Q: The target is ribosome maturation factor RimP from an Ignavibacteria bacterium.

Target sequence: MGCETHFFFAEMENQLNKLIFGFLGEKGYGIIDMIERGERGTKVVEIFVDNEEGLMLDELAKLNRDLNRMIDDNFPVNDISKLVISSPGAERPFKYIWQLKKHLGRILEIEFENGEKTEGKLLEADEESNGILMIEVVNKNSPKISTGEIRAVNFGDIKEVKVKISFSK

Starting minibinder: MLSEVRLNQLSDGYPIEARYDLDSDTLTIYRNPGTDDEEEIARINLDDADVIEIKVDGVTFEQQDDGSFLRVEDDDE

The two are predicted to dock like this:
Amino acid sequence: MGCETHFFFAEMENQLNKLIFGFLGEKGYGIIDMIERGERGTKVVEIFVDNEEGLMLDELAKLNRDLNRMIDDNFPVNDISKLVISSPGAERPFKYIWQLKKHLGRILEIEFENGEKTEGKLLEADEESNGILMIEVVNKNSPKISTGEIRAVNFGDIKEVKVKISFSK
Amino acid sequence: MLSEVRLNQLSDGYPIEARYDLDSDTLTIYRNPGTDDEEEIARINLDDADVIEIKVDGVTFEQQDDGSFLRVEDDDE
Repeated sequence: MGCETHFFFAEMENQLNKLIFGFLGEKGYGIIDMIERGERGTKVVEIFVDNEEGLMLDELAKLNRDLNRMIDDNFPVNDISKLVISSPGAERPFKYIWQLKKHLGRILEIEFENGEKTEGKLLEADEESNGILMIEVVNKNSPKISTGEIRAVNFGDIKEVKVKISFSK
Repeated sequence: MLSEVRLNQLSDGYPIEARYDLDSDTLTIYRNPGTDDEEEIARINLDDADVIEIKVDGVTFEQQDDGSFLRVEDDDE
């Protein structure tokens, strides 16, 4: 398998990715991540998706069926044995500010680029200003009793943000 | 090719993940998804999976408007 064969596989993979990104975008889903695992003959492609409204099982199932058919129709000689469409996982930091819109009222854990860490209840997320408003409940650099103060944060100043995970007894 | 959907629980509920295998029409529920302690706790054959409510040991989880599964019933009323 020479350089020509490698080039053809790389170009086919590029076109496949374009089809996937285009289809999901048309359906109103953003791709958070896409990973491959396994070897040829057992290759699994997992696509992590999100939207502003909420991910519903029946909608994702239809999406998966339609995407599977589109891939088979357009790339009948593909090496994918399994296509998985997944919500972003509970521990995954948010990649885009629009992902926050459906989490109003949730407690966020935030690490800033400057190293500050805080927790706050999400009040607003605005794509145009790239800003969020929250009620700060704990500042980990000053781990005192929550003040309940409203804080405005630019999403661009955030290194990592995710919903605070807590387990009930 | 085979097809699967995965939906997971957000932080303020019991840690579960629903995996729907489109080829076998099987819904499987896992505790502690993505960890070494991952455990299958329910398996259901479905013809059509429109709305999911999951009850395990008196704890009820419902899919919310944001797609997460959240504990919605408190056994200690």

A: The structures and binding effects discussed here are all computed predictions, not measurements.

Q: What does Leu2Gly/Arg6Asn do in the binder's first strand?

A: The variant is predicted to bind worse than the start, which remains the reference. Leu2 and Arg6 pair backbone to backbone with the target and rest against its Lys82, Val84 and Ser86. Flexible glycine and shorter asparagine may weaken that pairing, but the variant has no reliable placement to confirm it.

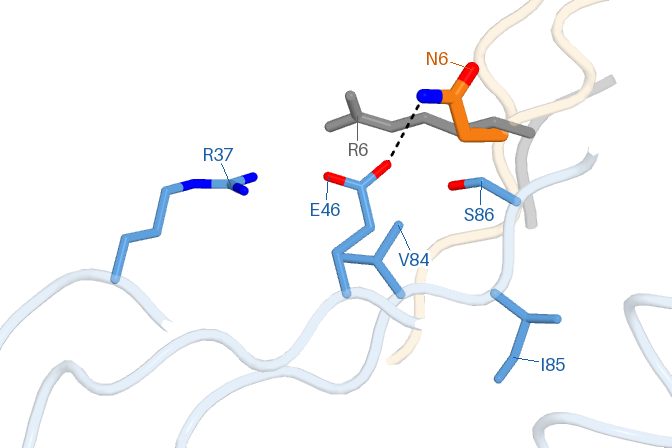
Arg6Asn, with the old side chain gray, the new one orange, and target residues including Glu46 and Val84 blue. Here and below, any dashes link polar atoms that lie close in one sampled model; a bond that most other predictions lack is treated as absent in the text.

Q: What about Leu7Ala, in the same strand?

A: It is a far poorer predicted binder. Leu7 sits against target Leu57 and Leu60, whereas the alanine variant cannot be placed with confidence. A methyl group is probably too small to cover this hydrophobic patch.

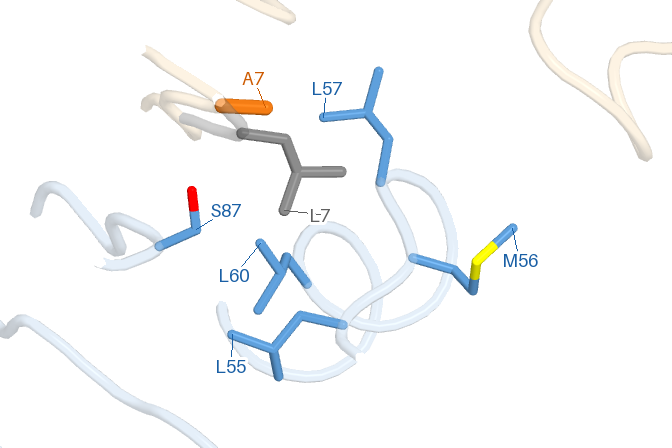
Leu7Ala beside target Leu57 and Leu60.

Q: And Val5Ala?

A: This is also predicted to bind far worse, with no dependable binding arrangement. Val5 meets the same two target leucines, so trimming it likely removes important nonpolar packing.

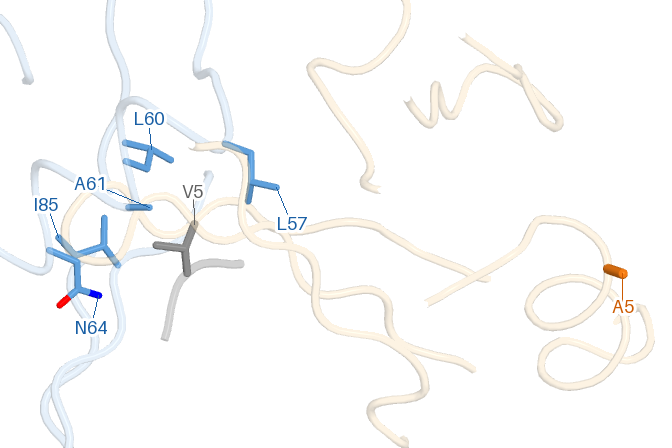
Val5Ala laid onto the reference pose, near target Leu57 and Leu60.

Q: How does Asn8Lys/Leu10Ile fare, further along the strand?

A: It is predicted to bind about as well, so the reference stays. Lys8 trades asparagine's side-chain hydrogen bond to target Ser87 for a salt bridge to Glu46, while binder Asp66 loses its bridge to target Arg106. These changes may cancel. Neither residue at position 10 makes a lasting contact.

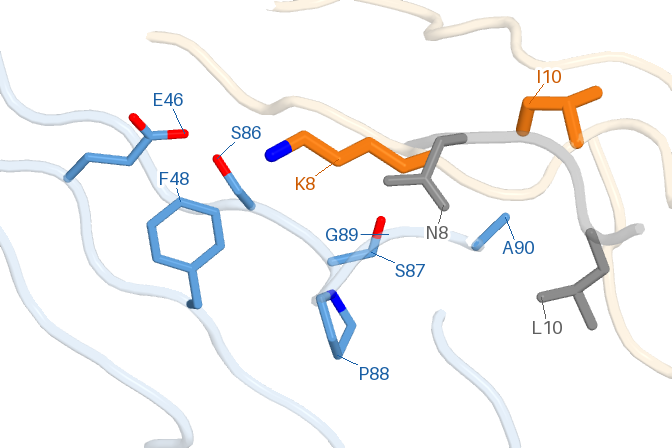
Asn8Lys/Leu10Ile with target Glu46, Ser87 and Gly89.

Q: What happens with Tyr14Ile/Pro15Tyr, in the second strand?

A: This is a better predicted binder and becomes the reference. Pro15 touches target Phe167; tyrosine instead lies against target Ala90 and hydrogen-bonds to its backbone. Binder Val5 and Leu7 also gain packing, though some contacts elsewhere disappear. Position 14 has no consistent contact, making Tyr15 the likelier contributor, but the edits are not separated.

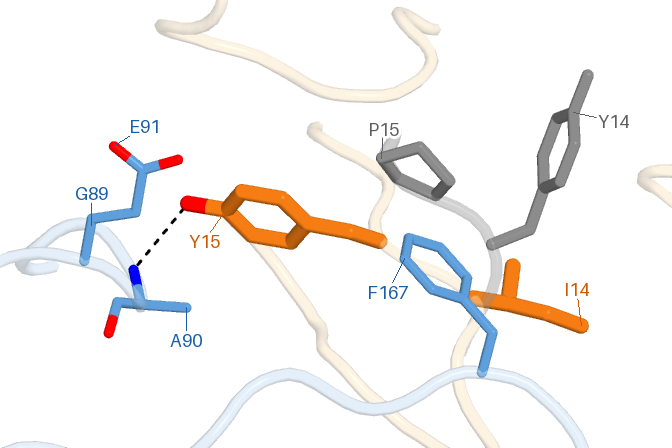
Tyr14Ile/Pro15Tyr near target Ala90, Glu91 and Phe167.

Q: And Leu2Thr/Leu7Phe?

A: The pair is predicted to bind far worse. Thr2 keeps the backbone pairing but loses the packing against target Lys82. Phe7 retains target Leu57 and reaches Ser87, giving up Leu55 and Met56. The rigid ring may fit this patch badly, although either edit could be responsible.

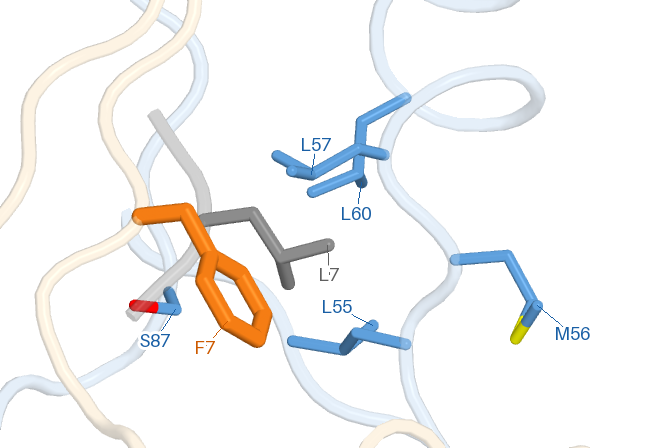
Leu7Phe among target Leu55, Met56, Leu57 and Ser87.

Q: What comes of Ser3Met/Thr26Ile?

A: It is predicted to bind better, and both edits enter the reference. Ser3 hydrogen-bonds to Asn64 and Asn68 on the target's helix; methionine instead lies along those residues and Arg65. Position 26, in the third strand, makes no stable target contact either way. Neither edit can take the credit alone.

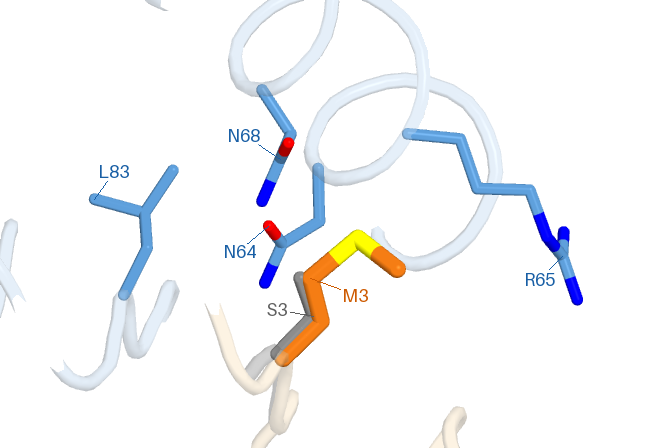
Ser3Met beside target Asn64, Arg65 and Asn68.

Q: What about Asn8His on its own?

A: It is a better predicted binder and the new reference. Like asparagine, histidine hydrogen-bonds to target Ser87. Its bond to the target backbone moves from Pro88 to Ser87, and it packs against Pro88 and Gly89. A polar ring seems to suit this loop by offering both hydrogen bonding and a flat surface.

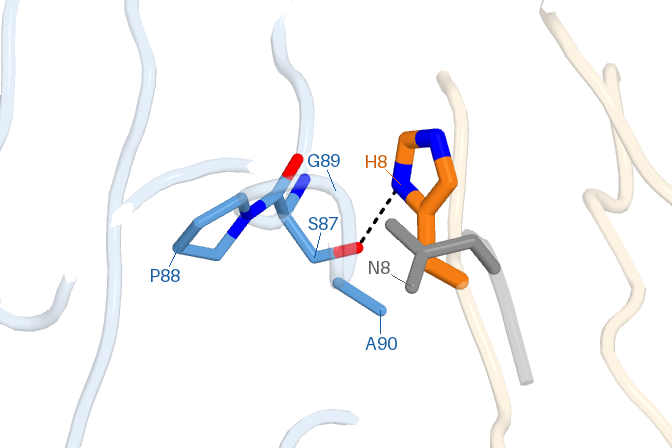
Asn8His with target Ser87, Pro88 and Gly89.

Q: How does Leu7Gln/Tyr15Leu compare?

A: It is predicted to bind worse. Gln7 hydrogen-bonds to the backbone of target Leu55 and still meets Leu57 and Leu60, but loses packing with Leu55 and Met56. Leu15 touches target Ala90 without tyrosine's hydrogen bonds to Ala90 and Glu91 or its contact with Ile165. Both sets of losses plausibly matter.

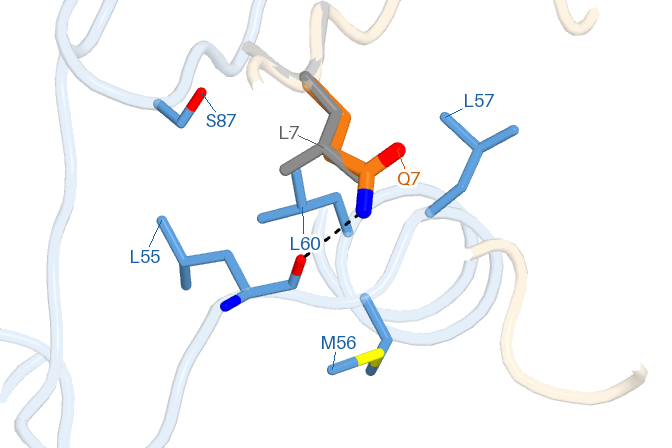
Leu7Gln near target Leu55, Met56, Leu57 and Leu60.

Q: And Tyr15Lys/Leu22Val?

A: This variant is a poorer predicted binder. Lys15 forms a salt bridge with target Glu91 but leaves Ala90 and Ile165. Val22, in a loop, keeps leucine's contacts with target Ala61 and Arg65, while binder Val5 and Leu7 lose some packing. The charge pair apparently cannot make up for these losses.

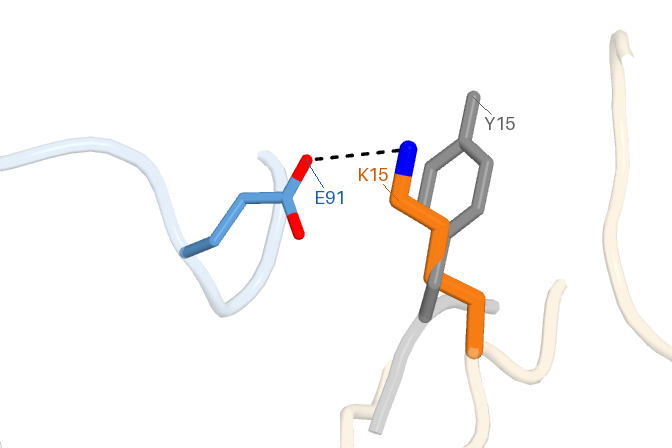
Tyr15Lys beside target Glu91, with the reference laid onto the variant's pose.

Q: What does Phe69Leu do, in the seventh strand?

A: Predicted binding is essentially unchanged, and the reference keeps phenylalanine. Neither side chain steadily engages the target.

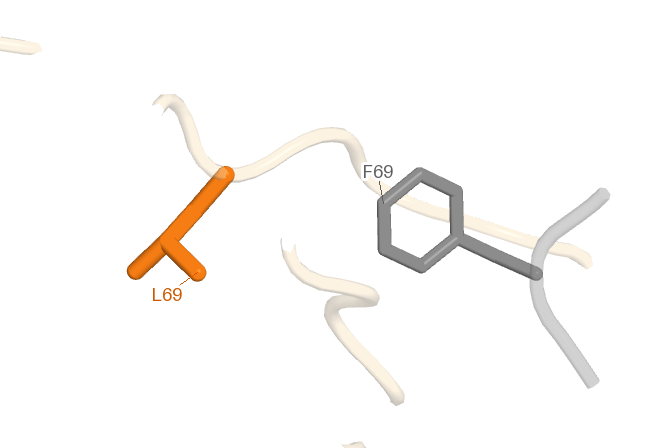
Phe69Leu, with the reference laid onto the variant's pose and no target residue nearby.

Q: What if Met3Ser restores the original serine?

A: It is predicted to bind about equally well, so Met3 stays. Hydrogen bonds to target Asn64 and Asn68 return in place of methionine's packing, suggesting that the helix accepts either. The earlier gain from Ser3Met/Thr26Ile therefore cannot simply be assigned to methionine, and the contacts leave it unexplained.

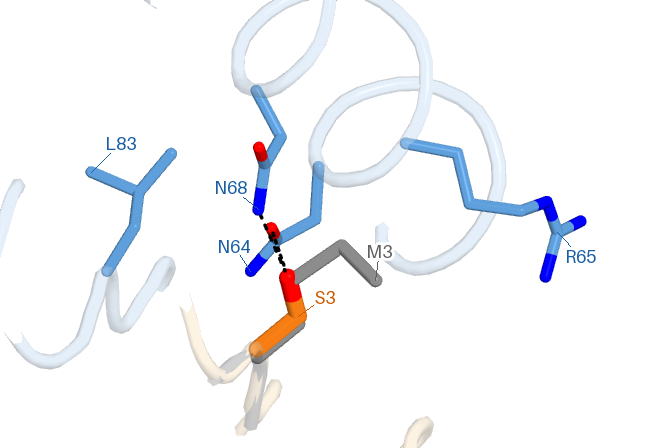
Met3Ser beside target Asn64, Arg65 and Asn68.

Q: And Asp57Ser, in a binder loop?

A: It is a comparable predicted binder and is not carried forward. The edit removes a charge at a position with no persistent target contact before or after.

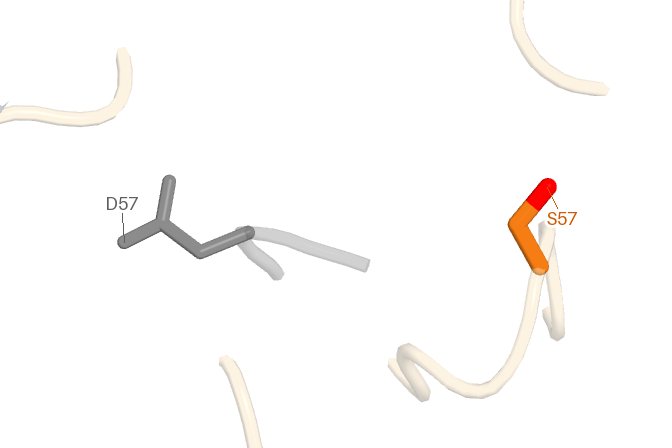
Asp57Ser, with the reference laid onto the variant's pose and no target residue in range.

Q: How about Ala18Thr/Leu22Ile?

A: Predicted binding stays about level, leaving the reference as it is. In the second strand, Thr18 rests against target Leu57, which alanine only grazes. Ile22 adds target Asn64 to Ala61 and Arg65, and binder Asp66 gains a backbone hydrogen bond to target Leu57. These extra contacts bring no evident benefit.

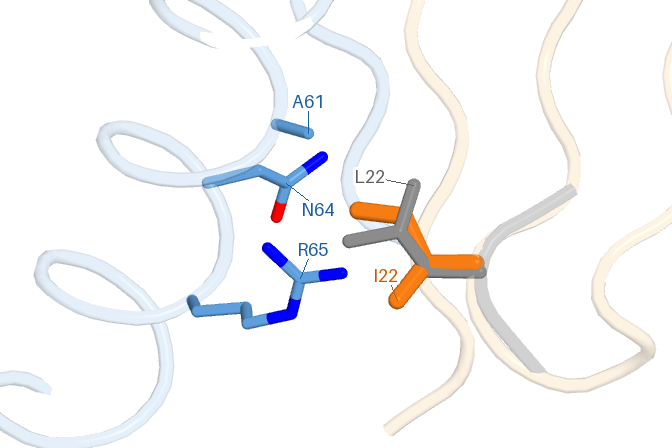
Leu22Ile with target Ala61, Asn64 and Arg65.

Q: What happens with Met3Ser/Arg6Phe?

A: It is predicted to bind far worse. The binder shifts, and Phe6 meets target Leu57, abandoning arginine's salt bridge to Glu46 and backbone pairing with Ile85 and Ser87. Ser3 only brushes target Asn64 and Lys82. Since Met3Ser alone changes little, Arg6Phe is the likely cause, perhaps because its ring favors the hydrophobic patch and displaces the strand.

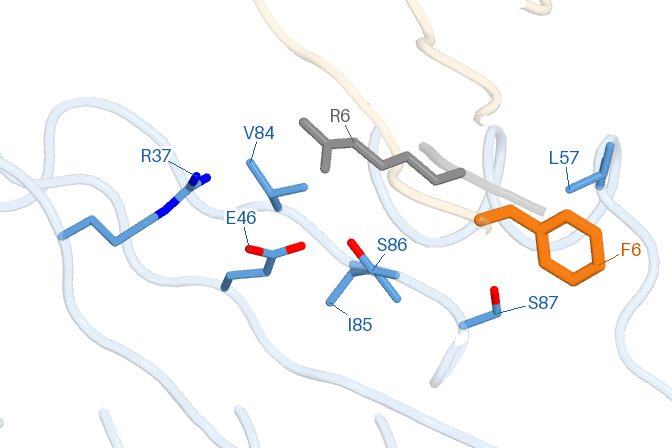
Arg6Phe with target Glu46, Leu57, Ile85 and Ser87.

Q: And Glu4Ser, in the first strand?

A: It is a far poorer predicted binder. Serine preserves the backbone hydrogen bonds but loses glutamate's salt bridge and packing with target Lys82. Binder Met1 and Arg6 also lose contacts. Glutamate's reach and negative charge appear to help hold the strand in place.

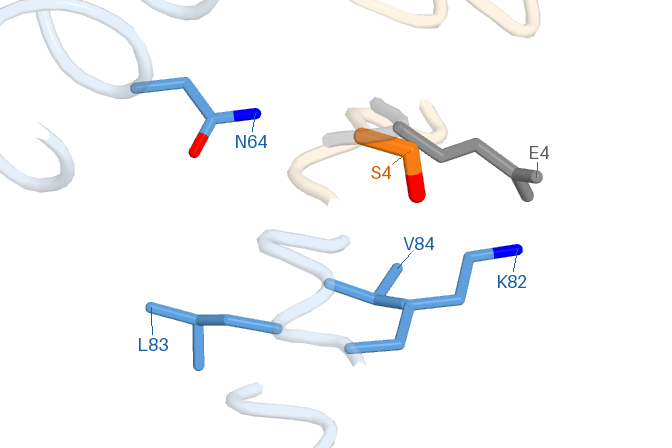
Glu4Ser near target Asn64, Lys82 and Leu83.

Q: What does Arg31Gln do, in the third strand?

A: It is predicted to bind much like the reference and is not kept. Neither residue holds a steady contact with the target.

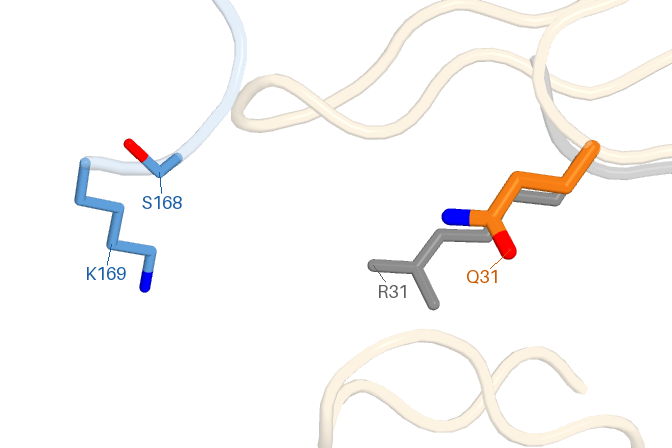
Arg31Gln with target Ser168 and Lys169.

Q: And Arg6Ser/Tyr15Phe?

A: This variant is predicted to bind far worse. Ser6 keeps the backbone pairing and touches target Ser86, but loses Glu46 and Val84. Phe15 still meets target Ala90, but loses Ile165 and, lacking a hydroxyl, the hydrogen bonds to Ala90 and Glu91. Both edits may contribute, in unknown shares.

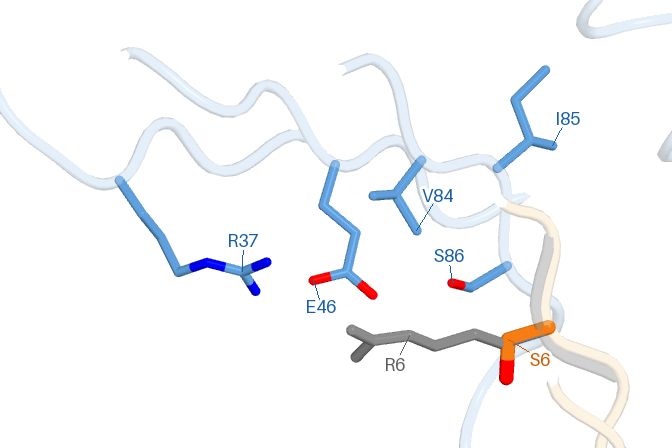
Arg6Ser beside target Glu46, Val84 and Ser86.

Q: Which design comes out best overall?

A: The reference carrying Ser3Met/Asn8His/Tyr14Ile/Pro15Tyr/Thr26Ile, which is a far better predicted binder than the start and has a confidently modelled interface.

Its sequence: MLMEVRLHQLSDGIYIEARYDLDSDILTIYRNPGTDDEEEIARINLDDADVIEIKVDGVTFEQQDDGSFLRVEDDDE

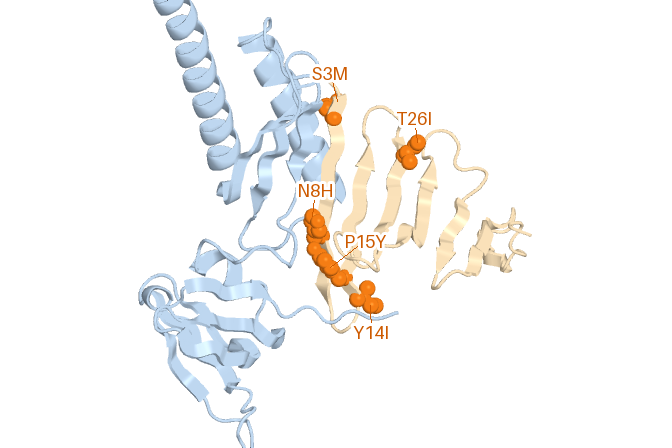
The final complex, with the target pale blue, the binder pale orange and side chains that differ from the start as orange spheres.

Q: What does this target want from a binder?

A: The predictions favor a first strand that pairs with the target backbone from Ser81 to Ser87 and presents two distinct faces. On one, aliphatic Val5 and Leu7 cover the patch around target Leu57 and Leu60. On the other, long, charged Glu4 and Arg6 reach target Lys82 and Glu46, respectively, even though target Arg37 puts a like charge near Arg6.

Polar rings are favored along the target's Ser87 to Glu91 loop: histidine at binder position 8 and probably tyrosine at 15, where the evidence comes only from paired edits. Binder position 3 accepts methionine or serine, and the single edits at 31, 57 and 69 matter little.

The predictions argue against shrinking binder Glu4, Val5 or Leu7. With less certainty, they also disfavor replacing Arg6 or Tyr15, or putting an aromatic or polar side chain at position 7.